The binder covered a surface of a CBS domain-containing protein from Pseudomonadota that comprised a largely nonpolar helical face and a neighbouring patch of strands and loops. The starting design, a 65-residue minibinder, laid two helices against the helical face and extended their connecting loop over the strands. All structures and binding outcomes here were computed, and none was measured experimentally.

Target sequence: MNELVRDWMTATVITVAPTTTIDEADDLMQSRGIRRLAVIEDNLLAGIVSQGDIRAAKATASADLGDFRHTPTVGAIMTPNPITIPESASVALAAKTMLQLKLSGLPVVNQAGEMRGILSESDLFRFIVELAKGQEHRNAASTVSRVA

Starting binder sequence: MSIEEMTLKEKLDLAEELLEILRKALESGYSRSDFEEPKITEEDFEEAKKIVAKLKKLVEEEEAQ

Predicted complex (target, then binder):
Amino acid sequence: MNELVRDWMTATVITVAPTTTIDEADDLMQSRGIRRLAVIEDNLLAGIVSQGDIRAAKATASADLGDFRHTPTVGAIMTPNPITIPESASVALAAKTMLQLKLSGLPVVNQAGEMRGILSESDLFRFIVELAKGQEHRNAASTVSRVA
Amino acid sequence: MSIEEMTLKEKLDLAEELLEILRKALESGYSRSDFEEPKITEEDFEEAKKIVAKLKKLVEEEEAQ
């Protein structure tokens, strides 16, 4: 039995709807100190929008004279079908994915594609600590036996 | 495979991969949290390095026997 992503992930995540405007998303990112948002529609992970995506879209909107009646939405500019990891996957597989693809966080989904949480570098730090606790406990017991 | 079932070598190999993720997050200015995660600090990274160094030493001792 492998250590599972669902047991190590952070289940509380700030998300937005596809209808959220880029101005609203930018304000949320700024106020929360985050650079990406998960876009959720009907509990499904629809996409990821980055601060860079929003800045680029704002620059384009400013340049297009007379065509826009309203601010674009995150649904219009998001990256669809983002890289995810199943909640039933091992932490080891998630780590390899993050390393290979140079990601600092992986959205975690169930089989239906519903967002369950995020696995990030802070979760992986906690996992390293737990790797050591298991070994320190075992080693401490062995040392006591030898002395006794 | 649970943590309790892993060999020392398996623990070290995984811990080294995780440490590389943490190093890249800290050094490159890569997002510390894309989705509202607490940032790791330089202190957290130094602690993780010490943990990996201890595991490496234990593996070396085991292999020398």
């Amino acid at each position: 039995m492998n250590e599972l992503v669902r047991d190590w992930m952070t289940a509380t995540v700030i998300t937005v709807a596809p209808t959220t405007t880029i101005d609203e998303a930018d304000d949320l990112m700024q106020s929360r100190g985050i650079r990406r948002l998960a876009v959720i529609e009907d509990n499904l992970l629809a996409g990821i929008v980055s601060q860079g995506d929003i800045r680029a879209a704002k620059a384009t909107a400013s340049a297009d004279l007379g065509d826009f009646r309203h601010t674009p939405t995150v649904g219009a500019i998001m990256t669809p079908n983002p890289i995810t990891i199943p909640e039933s996957a091992s932490v080891a597989l998630a780590a390899k994915t993050m390393l290979q693809l140079k990601l600092s966080g992986l959205p975690v989904v169930n089989q239906a594609g519903e967002m369950r949480g995020i696995l990030s570098e802070s979760d992986l730090f906690r996992f390293i600590v737990e790797l050591a606790k298991g070994q320190e406990h075992r080693n401490a017991a062995s040392t006591v036996s030898r002395v006794a | 495979m649970s943590i309790e079932e892993m060999t020392l070598k398996e623990k070290l190999d995984l811990a080294e991969e995780l440490l590389e993720i943490l190093r890249k997050a800290l050094e490159s200015g890569y997002s510390r949290s894309d989705f509202e995660e607490p940032k790791i600090t330089e202190e957290d990274f130094e602690e993780a390095k010490k943990i990996v160094a201890k595991l490496k030493k234990l593996v070396e001792e085991e292999e020398a026997q």

Each candidate carried one or two swaps in the binder and was compared with the current lead, initially the starting design.

## Candidate 1: I40T

I40T was expected to weaken the complex. Ile40, in the binder's connecting loop, had rested against target Glu121 and Ser122, whereas threonine only grazed them. The smaller, more polar side chain probably covered this spot less well. The starting design remained the lead.

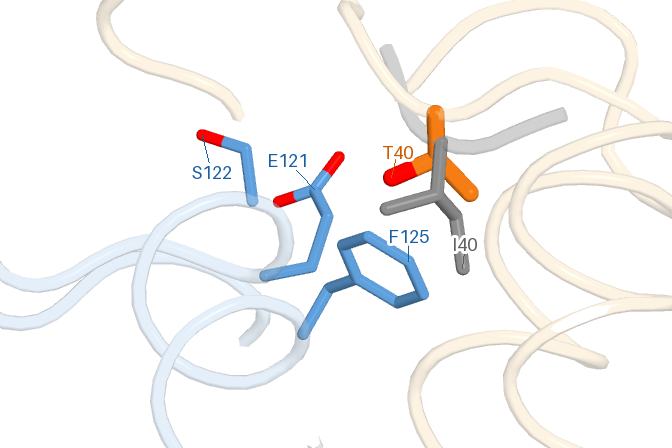
I40T beside target Glu121, Ser122 and Phe125, with the old side chain gray, the new one orange and target residues blue. These views use one predicted model apiece and draw its polar contacts as dashes; the description keeps to bonds found in a majority of the models.

## Candidate 2: A15S and K24R

The A15S/K24R variant showed improved predicted binding and became the current lead. Both positions lay in the binder's first helix. Ser15, like alanine, hardly reached target Ile128 and Leu131. Lys24 had made no stable contact, but arginine, with its longer reach and multiple donors, hydrogen-bonded to the backbone of target Leu99. Binder Glu17 and Asp34 also gained salt bridges to target Lys96 and Arg35, respectively. Arg24 was a plausible contributor, although neither swap was tested alone.

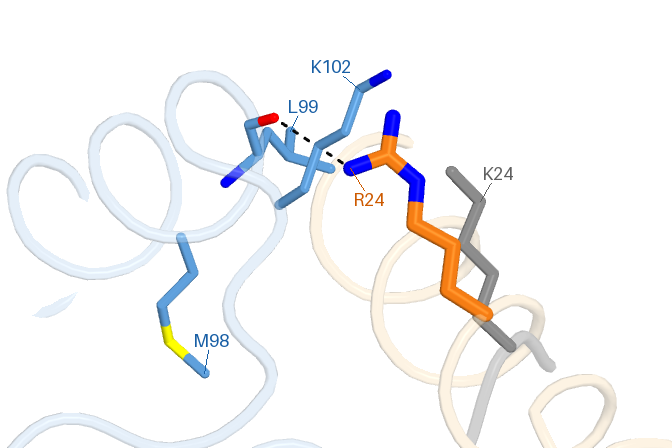
K24R with target Met98, Leu99 and Lys102.

## Candidate 3: Y30R and F35W

With Y30R and F35W, the modelled binder was likely tighter than the current lead, and both loop swaps were carried forward. Arg30 kept tyrosine's packing on target Arg35, despite their like charges, and added a salt bridge to target Glu121. Phe35 had contacted target Arg36, Ile48 and Ile118; tryptophan also reached Leu37 and Ala38, as phenylalanine had in the starting model. Charge pairing, a broader ring on the strands, or both may have helped.

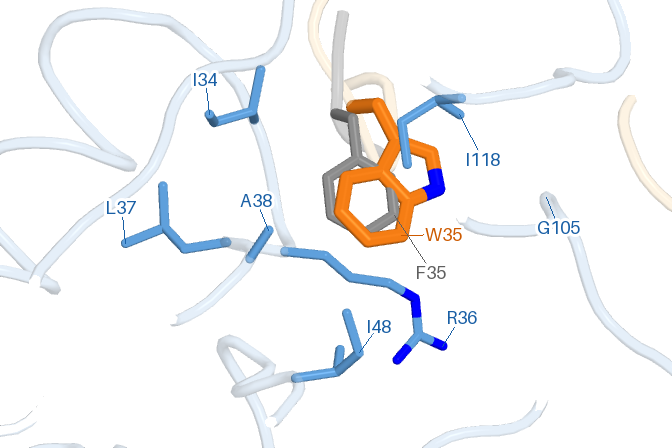
F35W among target Ile34, Arg36, Leu37, Ala38, Ile48, Gly105 and Ile118.

## Candidate 4: E36F

The E36F substitution reduced predicted affinity and was discarded. Glu36, in the binder's loop, had lain against target Ile14 and formed a salt bridge with target Arg32. Phenylalanine traded these for contacts with target Val13 and Ile118, and the backbone hydrogen bond between binder Ser33 and target Arg35 disappeared. The bulky ring may have unsettled the loop.

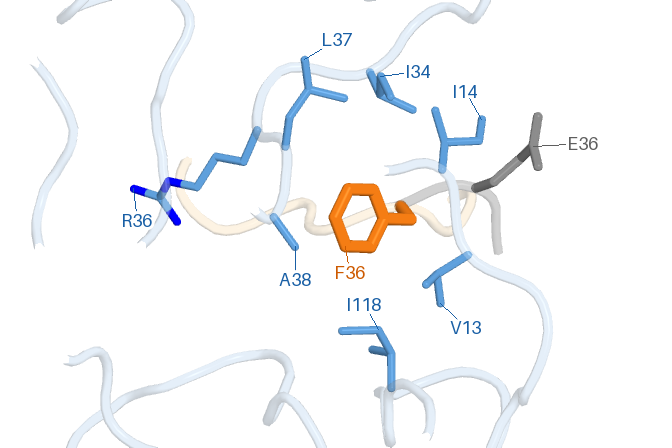
E36F with target Val13, Ile14, Ile34, Arg36, Leu37, Ala38 and Ile118.

## Candidate 5: D44P and L55F

The D44P/L55F variant was predicted to bind about as well as the current lead and was not kept. In the binder's second helix, Pro44 retained aspartate's contact with target Phe125, while Phe55 extended leucine's contact with target Gln135 to Leu131 and Ala132. Binder Ala48 lost touch with target Phe125 and Ile128, so gains and losses may have cancelled.

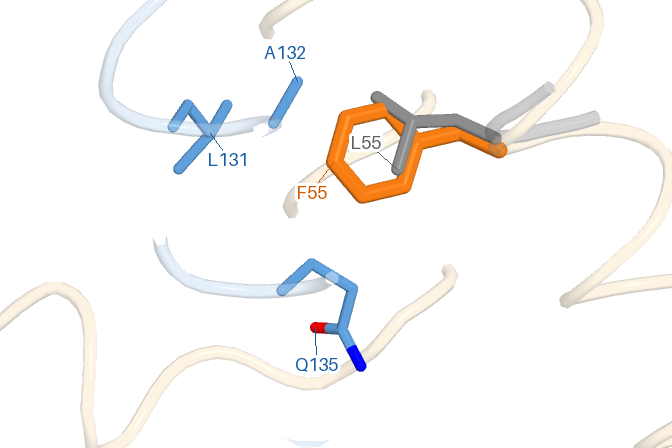
L55F beside target Leu131, Ala132 and Gln135.

## Candidate 6: L8K

Carrying L8K, the binder was computed to attach far less firmly, and the lead stood. Both side chains at this first-helix position lay against target Gln135, and binder Met6 even gained a hydrogen bond to target Arg138, so the contacts did not explain the drop. Lysine may have been costly at a position suited to a nonpolar residue.

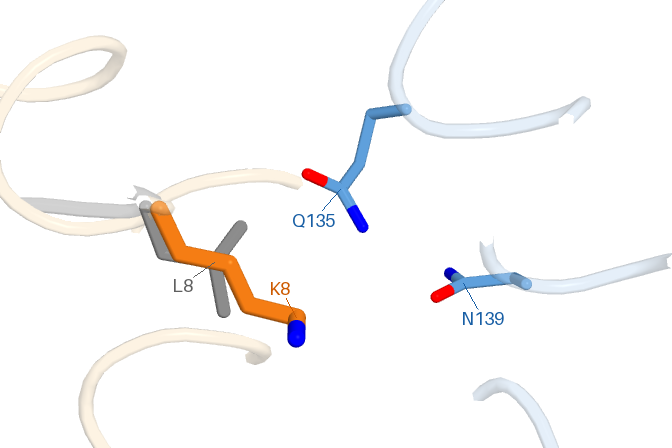
L8K near target Gln135 and Asn139.

## Candidate 7: R24I and S33T

R24I together with S33T was expected to weaken the complex greatly, and the pair was rejected. Binder Arg24 had hydrogen-bonded to the backbone of target Met98 and Leu99 and lain along Leu99 and Lys102. Isoleucine, with no side-chain donor, scarcely reached Leu99. In the loop, Thr33 lost serine's backbone hydrogen bond with target Arg35, and binder Arg30 and Arg32 also left that residue. Either swap could have been responsible.

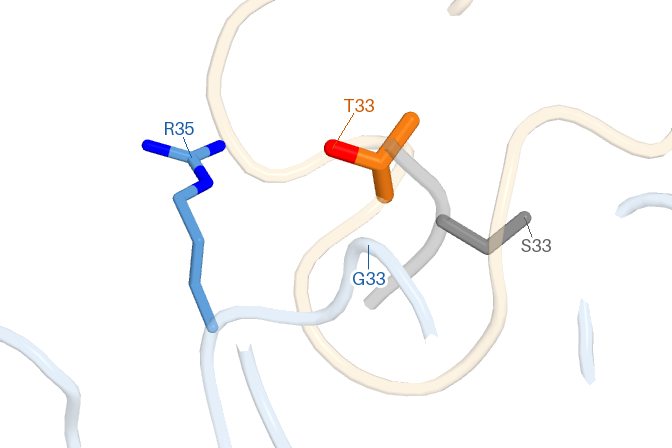
S33T beside target Gly33 and Arg35.

## Candidate 8: L18I

For the L18I variant, predicted binding improved, making it the current lead. Both isomers, in the binder's first helix, sat against target Leu124, Phe127 and Ile128. Binder Ile21 gained contact with target Glu121, while binder Ile40 and Ala48 lost contact with target Phe125 and Ile128, respectively. These shifts offered no clear explanation, though isoleucine's branching may have fitted the hydrophobic patch better.

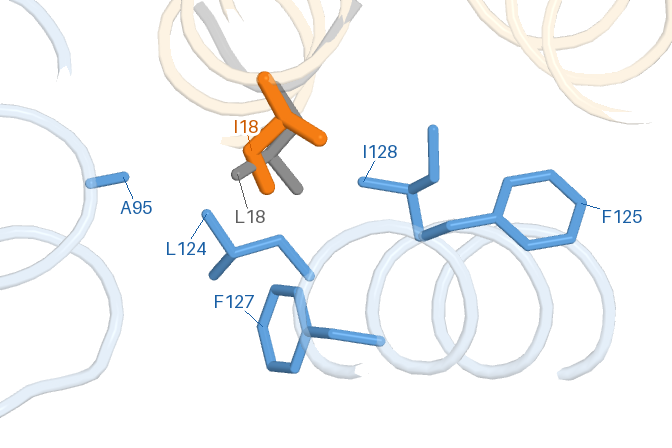
L18I with target Ala95, Leu124, Phe125, Phe127 and Ile128.

## Candidate 9: R32V

With R32V, computed binding was likely on par with the current lead, which was retained. Valine in the binder's loop contacted target Gly33 and Arg35 just as arginine had, suggesting that this position needed neither length nor positive charge.

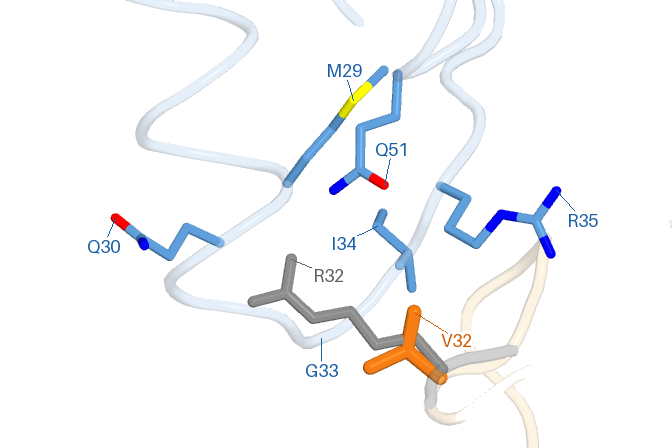
R32V with target Met29, Gln30, Gly33, Ile34, Arg35 and Gln51.

## Candidate 10: M1S

The M1S substitution was about neutral for predicted affinity and was not adopted. The binder's N-terminal methionine had made a backbone hydrogen bond to target Glu3, which serine only brushed. This terminal contact appeared to contribute little.

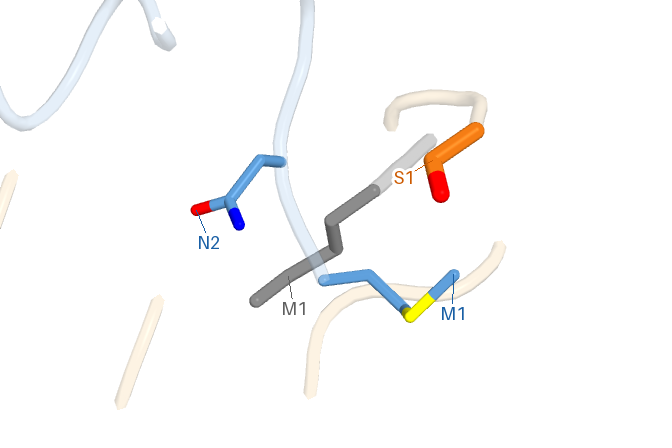
M1S near target Met1 and Asn2, with the old binder laid onto the new pose.

## Candidate 11: S33G

The S33G variant was expected to bind roughly as well as the current lead and was set aside. Glycine in the binder's loop lost the backbone hydrogen bond with target Arg35, as threonine had in candidate 7. That bond therefore seemed dispensable, and the earlier drop more likely reflected the loss of binder Arg24 or a poor fit of branched threonine.

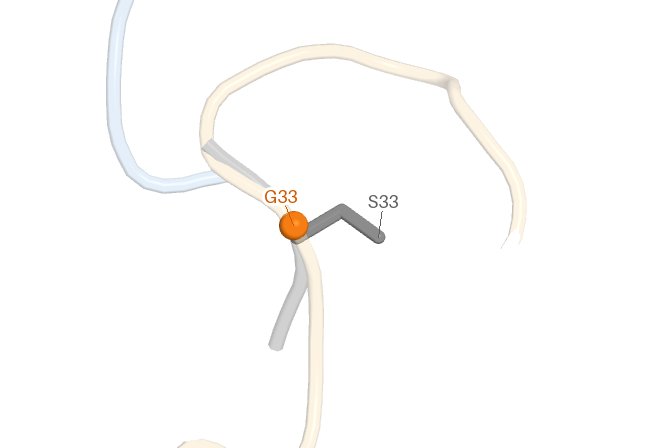
S33G, with no target residue close enough to be drawn.

## Candidate 12: I21V

Carrying I21V, the binder was modelled to attach with similar firmness, and the lead was unchanged. Ile21, in the first helix, had contacted target Ala95, Met98, Leu99, Glu121 and Leu124. The shorter valine kept only Met98 and Leu99, while binder Ile3 gained contact with target Glu3. A smaller hydrophobic side chain was apparently sufficient.

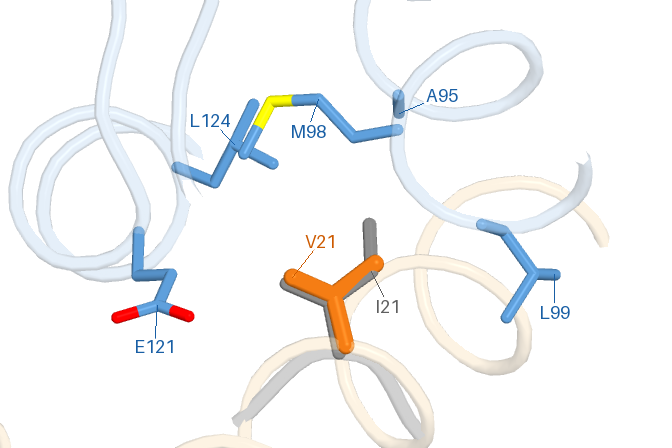
I21V among target Ala95, Met98, Leu99, Glu121 and Leu124.

## Candidate 13: I40P

I40P was expected to leave the strength of the complex essentially unchanged and was not carried forward. Proline kept isoleucine's contact with target Glu121 but not Ser122, and nearby binder Glu37 gained a hydrogen bond to target Thr10. Given the result with threonine, this loop position seemed to prefer a nonpolar residue that stayed against Glu121.

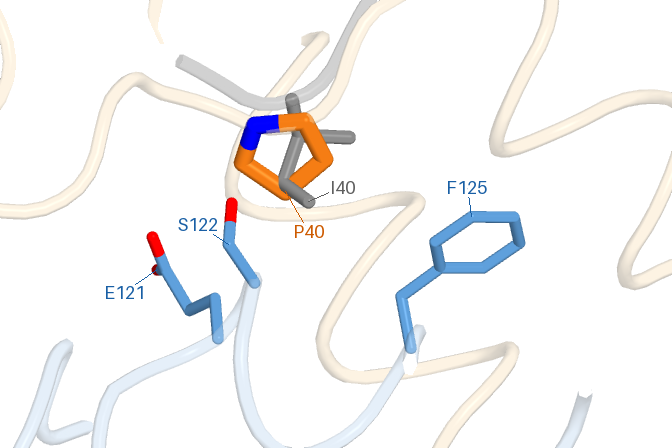
I40P beside target Glu121, Ser122 and Phe125.

## Candidate 14: M1S and R32V

The M1S/R32V variant showed little change in predicted binding, so the lead stood. Binder Ser1 hydrogen-bonded to target Glu3 in place of methionine's backbone bond, and binder Val32 added target Ile34 to its contacts with Gly33 and Arg35. The result matched those of the separate swaps.

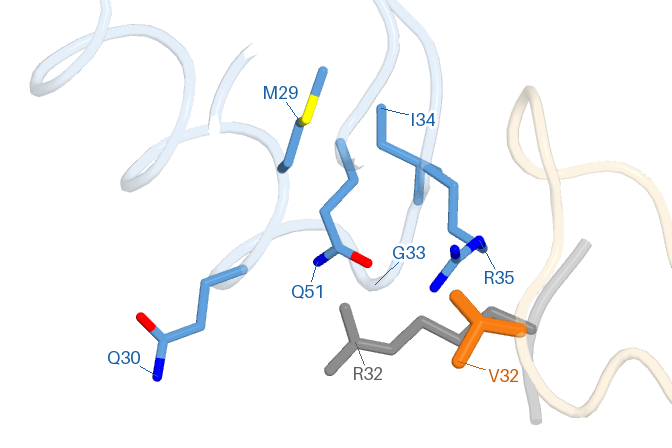
R32V with target Met29, Gln30, Gly33, Ile34, Arg35 and Gln51.

## Candidate 15: M1S and E20K

With M1S and E20K, the modelled binder was likely comparable to the current lead, and neither swap was kept. Binder Ser1 lost methionine's hydrogen bond to target Glu3. In the first helix, Lys20 lay against target Leu99 as glutamate had. Tolerance of the charge reversal suggested that this contact relied on the aliphatic stem common to both.

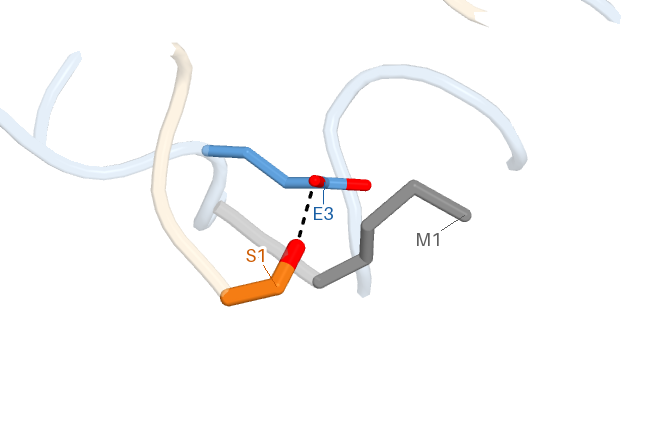
M1S beside target Glu3.

## Candidate 16: K11F and W35S

The K11F and W35S substitutions together reduced predicted affinity and were discarded. In the binder's first helix, Phe11 contacted target Leu131 and Ala132, escaping lysine's like-charge approach to target Arg138 but giving up its hydrogen bond to Gln135. In the loop, Ser35 lost tryptophan's packing on target Arg36, Leu37, Ile48 and Ile118, and the pose shifted. Removing this aromatic anchor was a plausible cause, although the swaps were not separated.

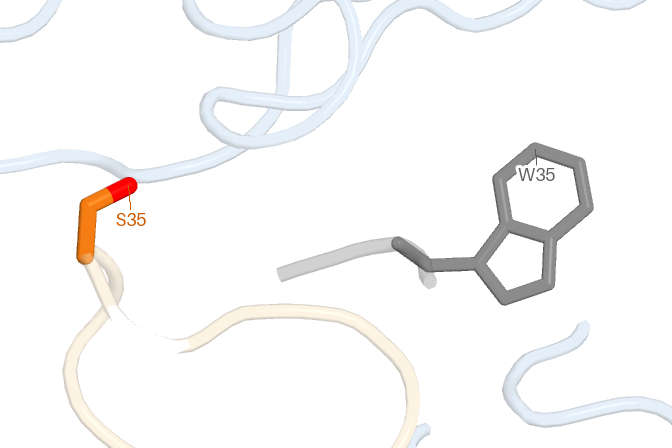
W35S, with the old binder laid onto the new pose and no target residue close enough to be drawn.

## Candidate 17: E36T and I40P

The E36T/I40P variant was predicted to bind about as well as the current lead and did not replace it. Binder Glu36, which in this lead only skimmed target Ile34, gave way to a threonine hydrogen-bonded to the backbone of target Thr12. Binder Pro40 again kept target Glu121 and lost Ser122. Position 36 thus seemed to accept a small polar residue more readily than phenylalanine.

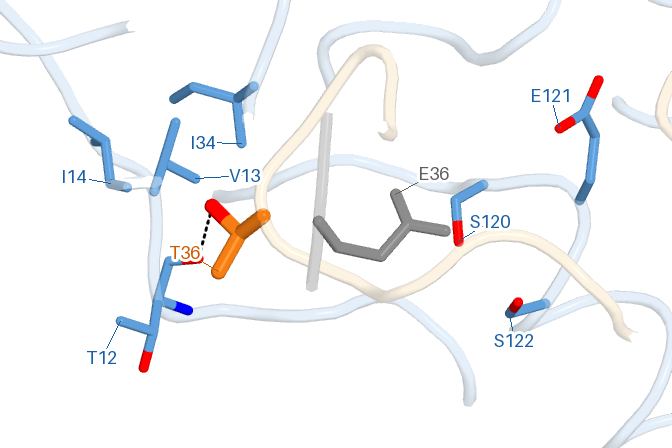
E36T with target Thr12, Val13, Ile14, Ile34, Ser120, Glu121 and Ser122.

## Final design and interface requirements

Candidate 8, carrying A15S, L18I, K24R, Y30R and F35W, was the best design overall. Its predicted binding was far better than that of the starting design, and its interface was modelled with confidence.

Final binder sequence: MSIEEMTLKEKLDLSEEILEILRRALESGRSRSDWEEPKITEEDFEEAKKIVAKLKKLVEEEEAQ

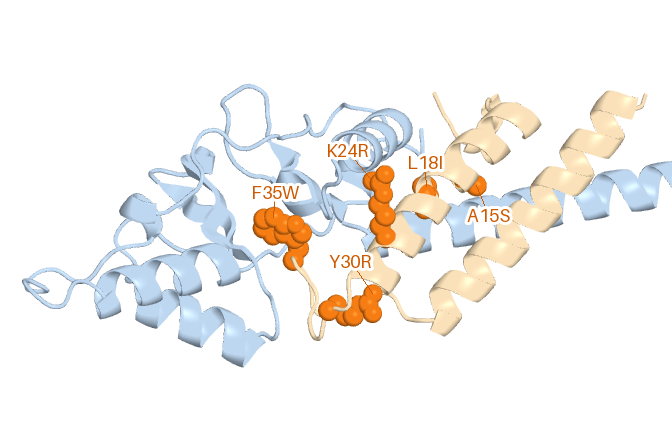
The final complex, with the target pale blue, the binder pale orange and side chains that differ from the start as orange spheres.

The predictions favored a hydrophobic first helix on the target's helical face. Binder Leu14, Ile18, Ile21 and Leu22 covered the patch containing target Ala92, Met98, Leu99, Leu124, Phe125, Phe127 and Ile128, with isoleucine preferred over leucine at 18 and valine tolerated at 21. From the second helix, Ile51 covered target Ile128, Val129 and Ala132. At the edges, the favored designs had leucine at binder position 8, arginine at 24 to reach the target backbone at Leu99, and glutamate at 17 opposite target Lys96.

In the loop, they had a large aromatic residue at 35 over target Leu37, Ile48 and Ile118, a nonpolar residue at 40, and Asp34 paired with target Arg35 and Arg36. Support for binder positions 24 and 35 came only from paired swaps, and Arg30 made no steady contact in the final model. Binder positions 1, 20 and 32 tolerated the alternatives tried. The predictions argued against lysine at 8, phenylalanine at 36, threonine at 40, and the combinations R24I/S33T and K11F/W35S.